The starting design is an 84-residue minibinder whose three helices rest against a carboxypeptidase regulatory-like domain-containing protein from Gemmata.

Target sequence: MRIWLTMAAVCAALAAAGCGSKRPGEVPVYPVKGRVTFRGEPMPHAVVTFYPLGQPFAQALKCRANADPDGNYRLTTYELNDGAPEGEYGVILYVPPAPPEPHALEVPNPPDRLKGAYLDPAKSKLRYTVRPEPNTINIDLP

Starting binder: DPELEELQDIYKHLKKLKKKIKKPSIYAMAANYFIILGLKEILKKIEKKGPEKNPEYKKLYEKVEKLIKEHEKRQKEIARTPLQ

Folding the sequences together gives this model.
């Protein structure tokens, strides 16, 4: 009788730990937040892309955000605002103009406010480290 | 109800824009995010009306919520794809 109770308790503990979340192929992520500025000016709506270094860019797991009206961002990898895996990252940026009213919204490719300076992973020199803890990573562009 | 008709027209417009996002790119990520913002603006306007009191507003609210979730899923898909 004691053996069955012990096995049930162990199974329940393992099931509770497993319910915490891994999908196949996912790795632990850690919160990443920050702000994008250019010469002290916030960059609203910036599309922020972190890509892990040491991998081909095409196959790399990207961690991305749209910055808010104040230039603040939180990275998403698997679930909204969950962050990024620990490691070394390059960053590319695209900063669109402000959107029009919703009824006038169209799907063009509006010009980058940074004029392409950070669009190409081969040219961007932005480098940051994500630690296995909450991260604040401000992207202050000269 | 002319306000309801306006919100329905904005919903239909934003829904049609989904078809214009043909390939994943950083531009698609910006466009898709702006569609989400527009849809959320519809929700805010409906919430001011008290949607529980009017079945037409409640129906639109549910359609907009569903479309937001589809675009949020699309945002994650775009995020995982190589950029040009």
């Amino acid at each position: 009788m004691r053996i069955w109770l012990t096995m049930a308790a162990v199974c329940a503990a393992l099931a509770a730990a497993g319910c915490g979340s891994k999908r196949p192929g996912e790795v632990p992520v850690y919160p990443v937040k920050g702000r994008v500025t250019f010469r002290g000016e916030p960059m609203p709506h910036a599309v922020v892309t972190f890509y892990p270094l040491g991998q081909p860019f095409a196959q790399a797991l990207k961690c991305r955000a749209n910055a808010d009206p104040d230039g603040n961002y939180r990275l998403t990898t698997y679930e909204l605002n969950d962050g990024a895996p620990e490691g070394e990252y390059g960053v590319i940026l695209y900063v669109p103009p402000a959107p029009p009213e919703p009824h006038a919204l169209e799907v063009p490719n509006p010009p980058d406010r940074l004029k392409g300076a950070y669009l190409d992973p081969a040219k961007s020199k932005l480098r940051y480290t994500v630690r296995p803890e909450p991260n604040t990573i401000n992207i202050d562009l000269p | 109800d002319p306000e309801l008709e306006e919100l329905q027209d904005i919903y239909k417009h934003l829904k049609k824009l989904k078809k214009k996002i043909k390939k994943p790119s950083i531009y698609a990520m910006a466009a898709n995010y702006f569609i989400i913002l527009g849809l959320k603006e519809i929700l805010k306007k409906i919430e001011k009306k008290g949607p529980e009191k009017n079945p037409e507003y409640k129906k639109l609210y549910e359609k907009v919520e569903k479309l937001i979730k589809e675009h949020e899923k699309r945002q994650k898909e775009i995020a995982r794809t190589p950029l040009q």

Helix 1 lies along the target's Pro102 to Val107. Helix 2 covers the target's strand residues His45, Val47, Arg64 to Asn66 and Tyr94, plus nearby prolines, while helix 3 reaches target Arg64, Asn66, Tyr78 and Glu79. All structures and binding effects described here are computed predictions, and none is measured.

## Position 31

Binder Ala31, in helix 2, only grazes target Val107. What does the replacement A31N do?

Result: The variant is predicted to bind far more tightly, and A31N is carried forward. Asn31 rests against target Val107 and hydrogen-bonds to the backbone of Pro108. Its short amide probably helps anchor this target loop.

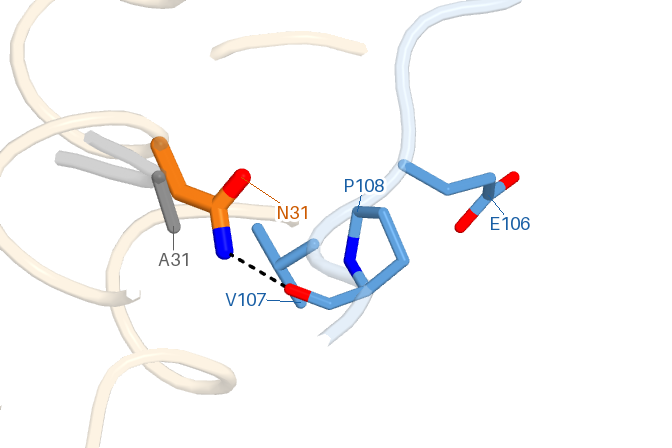
A31N beside target Val107 and Pro108, with the old side chain gray, the new one orange and target residues blue. Throughout, dashed lines are the polar contacts of just the one model drawn; only those that persist from model to model count as bonds in the text.

## Positions 13, 21 and 27

Binder His13 hydrogen-bonds to the target backbone at His103 and Leu105, Ile21 touches target Val107, and Tyr27 lies against target Tyr94, Asn109 and Pro110. How do H13N, I21V and Y27T fare together?

Result: They are predicted to be deleterious and are dropped. Asn13 and Thr27 add hydrogen bonds and Val21 keeps its contact, but packing against target His103 and Pro110 diminishes, and binder Lys20 loses its salt bridge to target Glu106. No single replacement can be blamed.

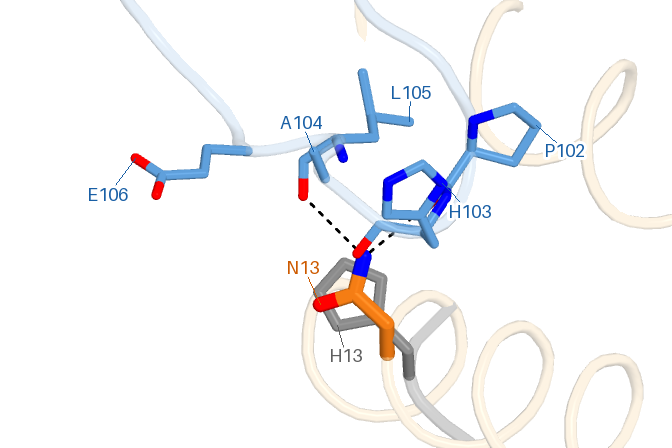
H13N with target Pro102, His103 and Leu105.

## Position 27

What if Y27R alone replaces the binder ring that meets target Tyr94, Asn109 and Pro110?

Result: This variant is inferior by the score, so Tyr27 stays. Arg27 still reaches target Tyr94 and Asn109 but misses Pro110. A flat ring may suit this aromatic and proline surface better than a flexible, charged chain.

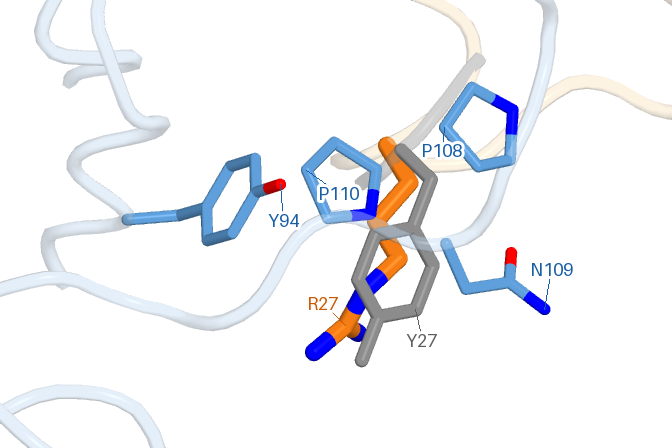
Y27R with target Tyr94, Asn109 and Pro110.

## Aspartate at 34

Binder Phe34, in helix 2, sits among target His45, Pro96, Pro99 and Leu105. What follows from F34D?

Result: The variant is predicted to bind far more weakly and is discarded. It cannot be placed reliably on the target, so its contacts are unknown. A small, charged side chain is probably a poor match for this largely nonpolar patch.

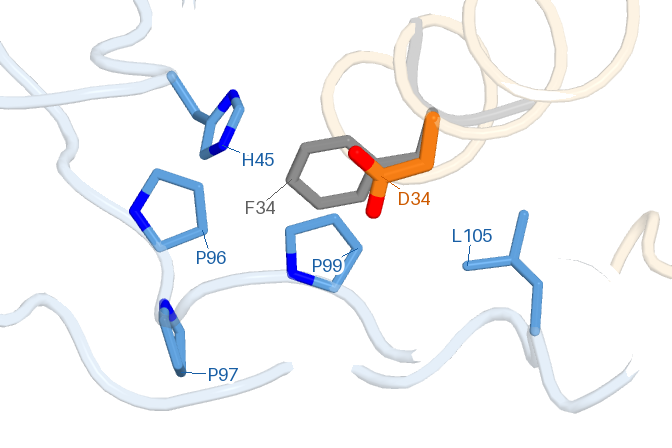
F34D laid onto the earlier design's pose, near target His45, Pro96, Pro99 and Leu105.

## Threonine at 29

Binder Met29, in helix 2, stretches across target Val47, Arg64, Ala65 and Asn66. How does M29T compare?

Result: It is far inferior by the score, and Met29 remains. Thr29 keeps a backbone hydrogen bond to target Asn66 but nestles only against Val47, and binder Asn31 loses its bond to target Pro108. Threonine seems too short to cover these strands.

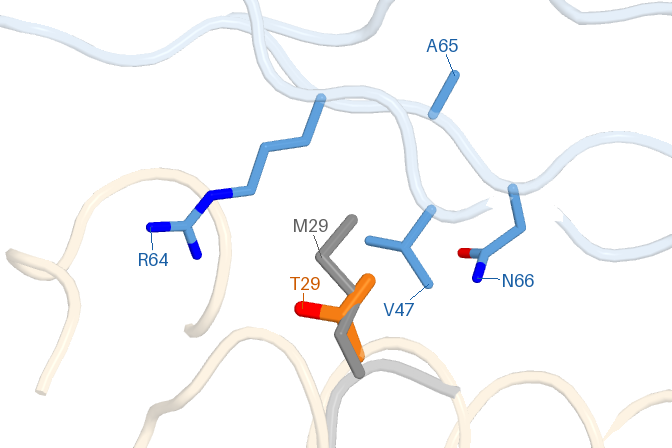
M29T with target Val47, Arg64, Ala65 and Asn66.

## Glutamate at 34

What happens when F34E puts glutamate where the binder's ring meets target His45, Pro96, Pro99 and Leu105?

Result: The replacement is predicted to be strongly deleterious, with no dependable bound arrangement, and Phe34 is retained. Both acids fare badly despite their different lengths, suggesting that the cost lies in adding charge, losing the ring, or both.

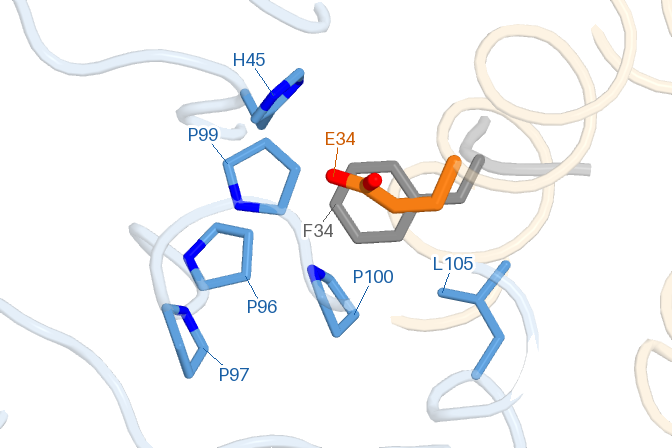
F34E with target His45, Pro96, Pro99 and Leu105.

## Position 80

In the best design so far, Arg80 of helix 3 just brushes target Tyr78. What is the effect of R80Q?

Result: It is predicted to be neutral and is not adopted. Gln80 hydrogen-bonds to the backbone of target Tyr78, but this may merely replace a similar bond to water.

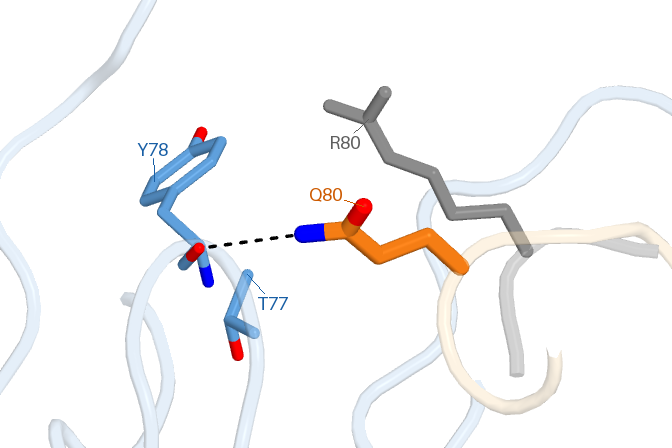
R80Q with target Thr77 and Tyr78.

## Positions 14, 26 and 82

Binder Leu14 in helix 1 contacts target Pro102 and Leu105, Ile26 in helix 2 meets target Val47 and Tyr94, and Pro82 in the tail skims target Ala58 and Arg64. What do L14D, I26V and P82D do together?

Result: The variant is predicted to bind far more weakly, and none of the three is kept. Val26 holds the same partners and Asp82 gains a salt bridge to target Lys62, but Asp14 loses target Leu105 and scarcely reaches Pro102. That lost nonpolar contact is a plausible cause, though this variant does not isolate it.

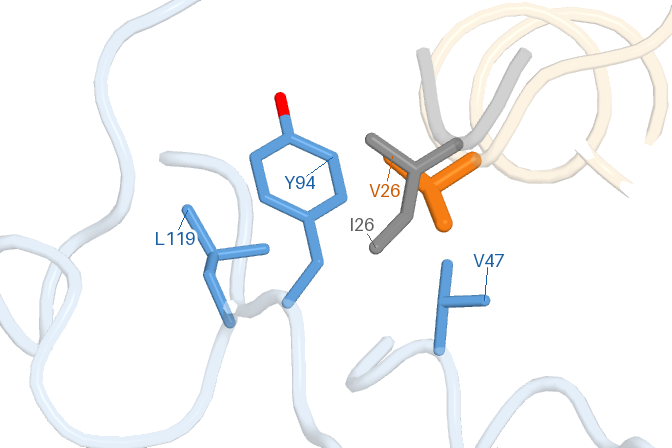
I26V with target Val47, Tyr94 and Leu119.

## Tryptophan at 31

Binder Asn31 touches target Val107 and bonds to the Pro108 backbone. How does N31W fare?

Result: It is inferior by the score, leaving Asn31 in place. Trp31 preserves both interactions and also leans on target Pro108, so the contacts do not explain the decline. Its bulk may be awkward beside the loop.

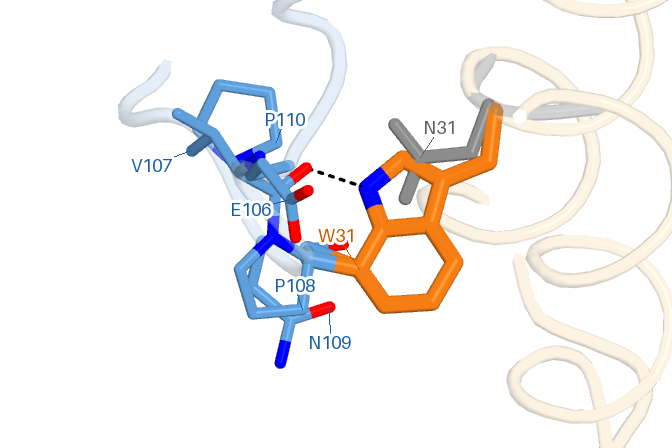
N31W with target Val107, Pro108 and Asn109.

## Position 30

Binder Ala30, in helix 2, sits against target Pro96. What does A30K change?

Result: The variant is predicted to bind more tightly, and A30K joins A31N in the best design so far. Lys30 lies along target Tyr94 and Pro96 and hydrogen-bonds to the Pro108 backbone, although binder Phe34 loses touch with target Pro96. Lysine probably helps by combining a nonpolar stem with a tip that donates hydrogen bonds.

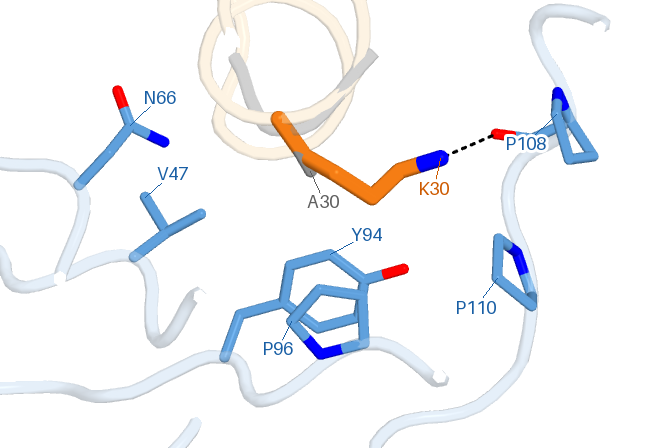
A30K with target Tyr94, Pro96 and Pro108.

## Phenylalanine at 14

Binder Leu14 rests on target Pro102 and Leu105. What comes of L14F?

Result: It is predicted to be strongly deleterious and is set aside. No trustworthy bound structure emerges. Since phenylalanine is also nonpolar, size and shape probably matter here as well.

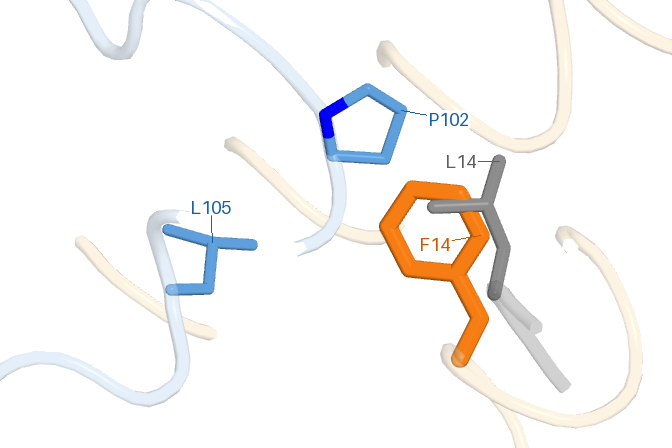
L14F with target Pro102 and Leu105.

## Arginine at 31

What if N31R replaces the binder amide that contacts target Val107 and the Pro108 backbone?

Result: The variant is far inferior by the score and its placement is uncertain, so Asn31 stays. Taken with tryptophan, this suggests that the site prefers a compact hydrogen-bond donor to a large one.

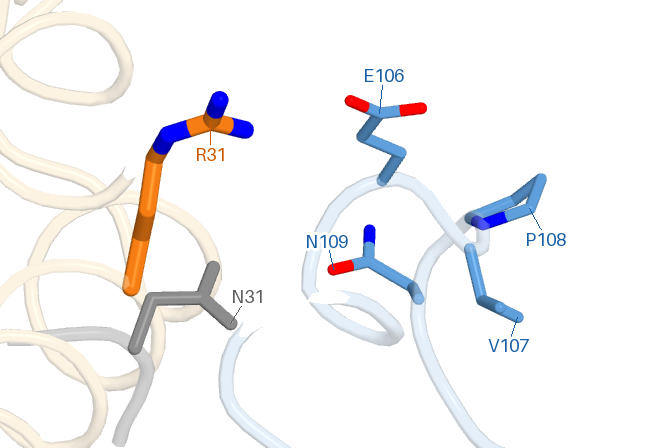
N31R with target Val107, Pro108 and Asn109.

## Positions 31, 37 and 38

Along binder helix 2, Asn31 engages target Val107 and Pro108, while Leu37 and Gly38 lightly touch target His45 and Pro102, respectively. How does the combination of N31W, L37H and G38L perform?

Result: It is predicted to bind far more weakly and is dropped, with no reliable complex to inspect. N31W alone is unfavorable in an earlier design, but each replacement's share here is unknown.

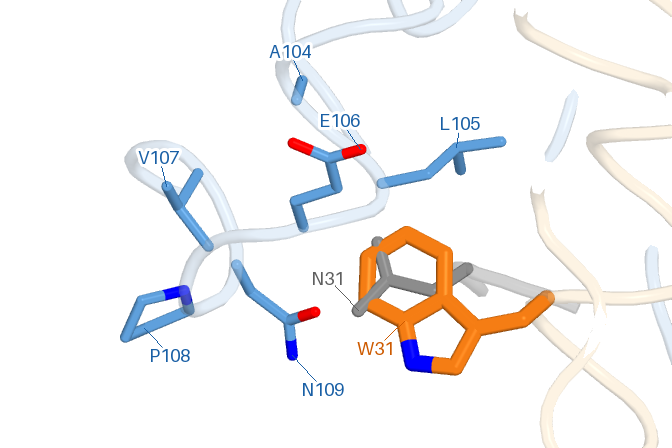
N31W with the target stretch from Ala104 to Asn109.

## Phenylalanine at 29

Binder Met29 covers target Val47, Arg64 and Ala65, and its backbone hydrogen-bonds to target Asn66. What does M29F do?

Result: It is predicted to be beneficial and is carried forward with A30K and A31N. Phe29 lies against all four residues, though without the hydrogen bond, and binder Glu72, Gln75 and Lys76 now meet target Leu80. A broad side chain seems to suit these strands, consistent with threonine's poor showing.

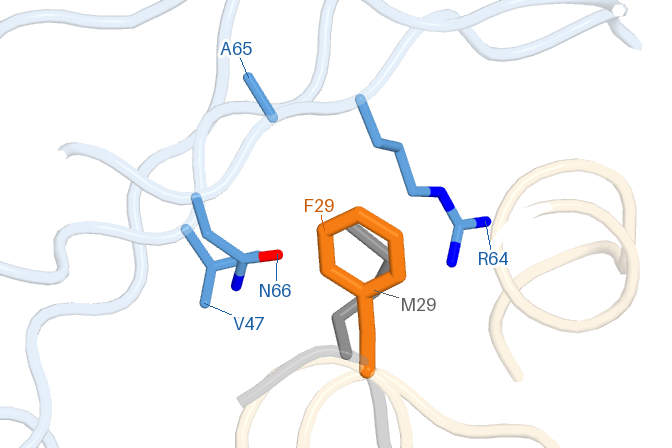
M29F with target Val47, Arg64, Ala65 and Asn66.

## Lysine at 14

How does the design respond when L14K replaces the binder leucine beside target Pro102 and Leu105?

Result: The variant is far inferior by the score, and Leu14 is retained. Lys14 touches target Pro102 and bonds to its backbone but loses Leu105, while binder His13 and Lys20 also give up contacts. As with aspartate and phenylalanine, the likely cost is the loss of leucine's close nonpolar fit.

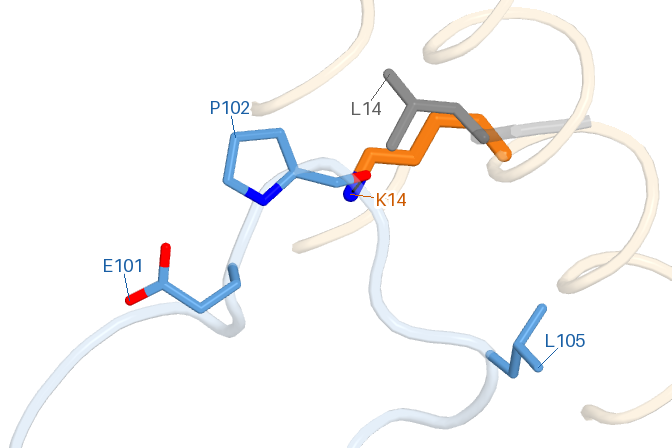
L14K with target Glu101, Pro102 and Leu105.

## Positions 26, 76 and 83

Binder Ile26 touches target Val47 and Tyr94, Lys76 in helix 3 pairs with target Glu79 and touches Leu80, and Leu83 in the tail rests on target Arg64. What do I26L, K76R and L83D do together?

Result: The variant is predicted to bind more tightly, and all three are kept. Leu26 meets target Arg64 and Tyr94, Arg76 preserves lysine's contacts, and Asp83 forms a salt bridge with target Arg64. Binder Asn31 also gains a hydrogen bond to target Asn109, and binder Glu41 no longer sits close to the like-charged target Glu101. Better charge pairing may contribute, but the credit belongs to the set.

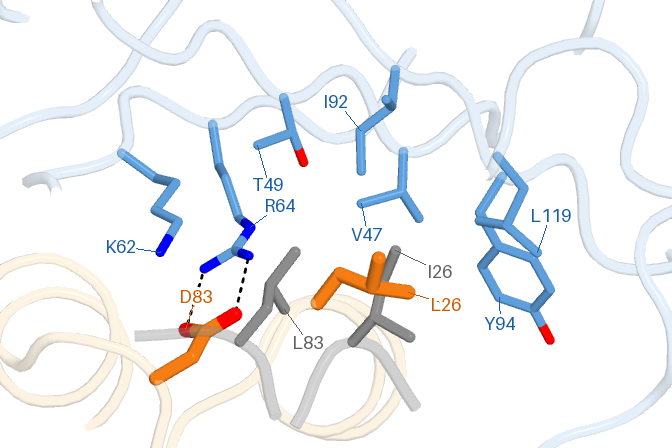
I26L and L83D with target Val47, Lys62, Arg64 and Tyr94.

## The final design

The best design overall carries I26L, M29F, A30K, A31N, K76R and L83D, and is predicted to bind far more tightly than the start, with a confidently modelled interface.

Final binder: DPELEELQDIYKHLKKLKKKIKKPSLYAFKNNYFIILGLKEILKKIEKKGPEKNPEYKKLYEKVEKLIKEHEKRQREIARTPDQ

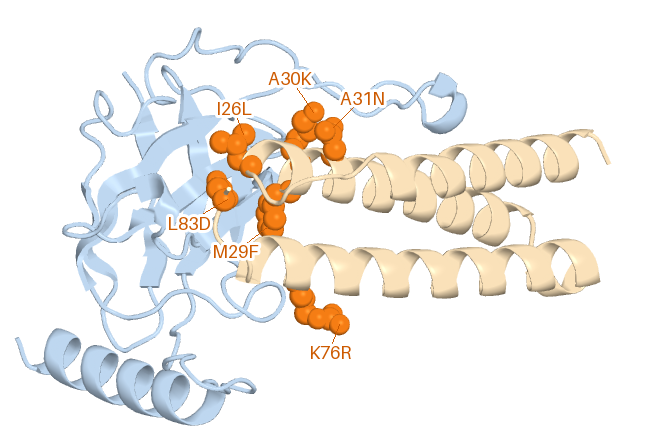
The whole final complex, with the target pale blue, the binder pale orange and side chains that differ from the start as orange spheres.

## What does this target want from a binder?

The predictions favor an interface centered on binder helix 2. Position 29 does best with a broad nonpolar side chain over target Arg64 to Asn66, Phe34 suits the patch around target His45, Pro99 and Leu105, and Tyr27 is preferred beside target Tyr94. Lysine at binder position 30 and a compact asparagine at 31 both donate hydrogen bonds to the target's Pro108 backbone.

On helix 1, the predictions favor keeping Leu14 against target Pro102 and Leu105. At the binder's other end, Arg76 and Asp83 complement target Glu79 and Arg64, although they are supported only as a set with binder Leu26.

The replacements to avoid, by these predictions, are acids at binder position 34, threonine at 29, arginine at 27, large side chains at 31, and charged or bulkier ones at 14. A new hydrogen bond or salt bridge does not ensure tighter predicted binding, especially when nonpolar contact is lost along the way.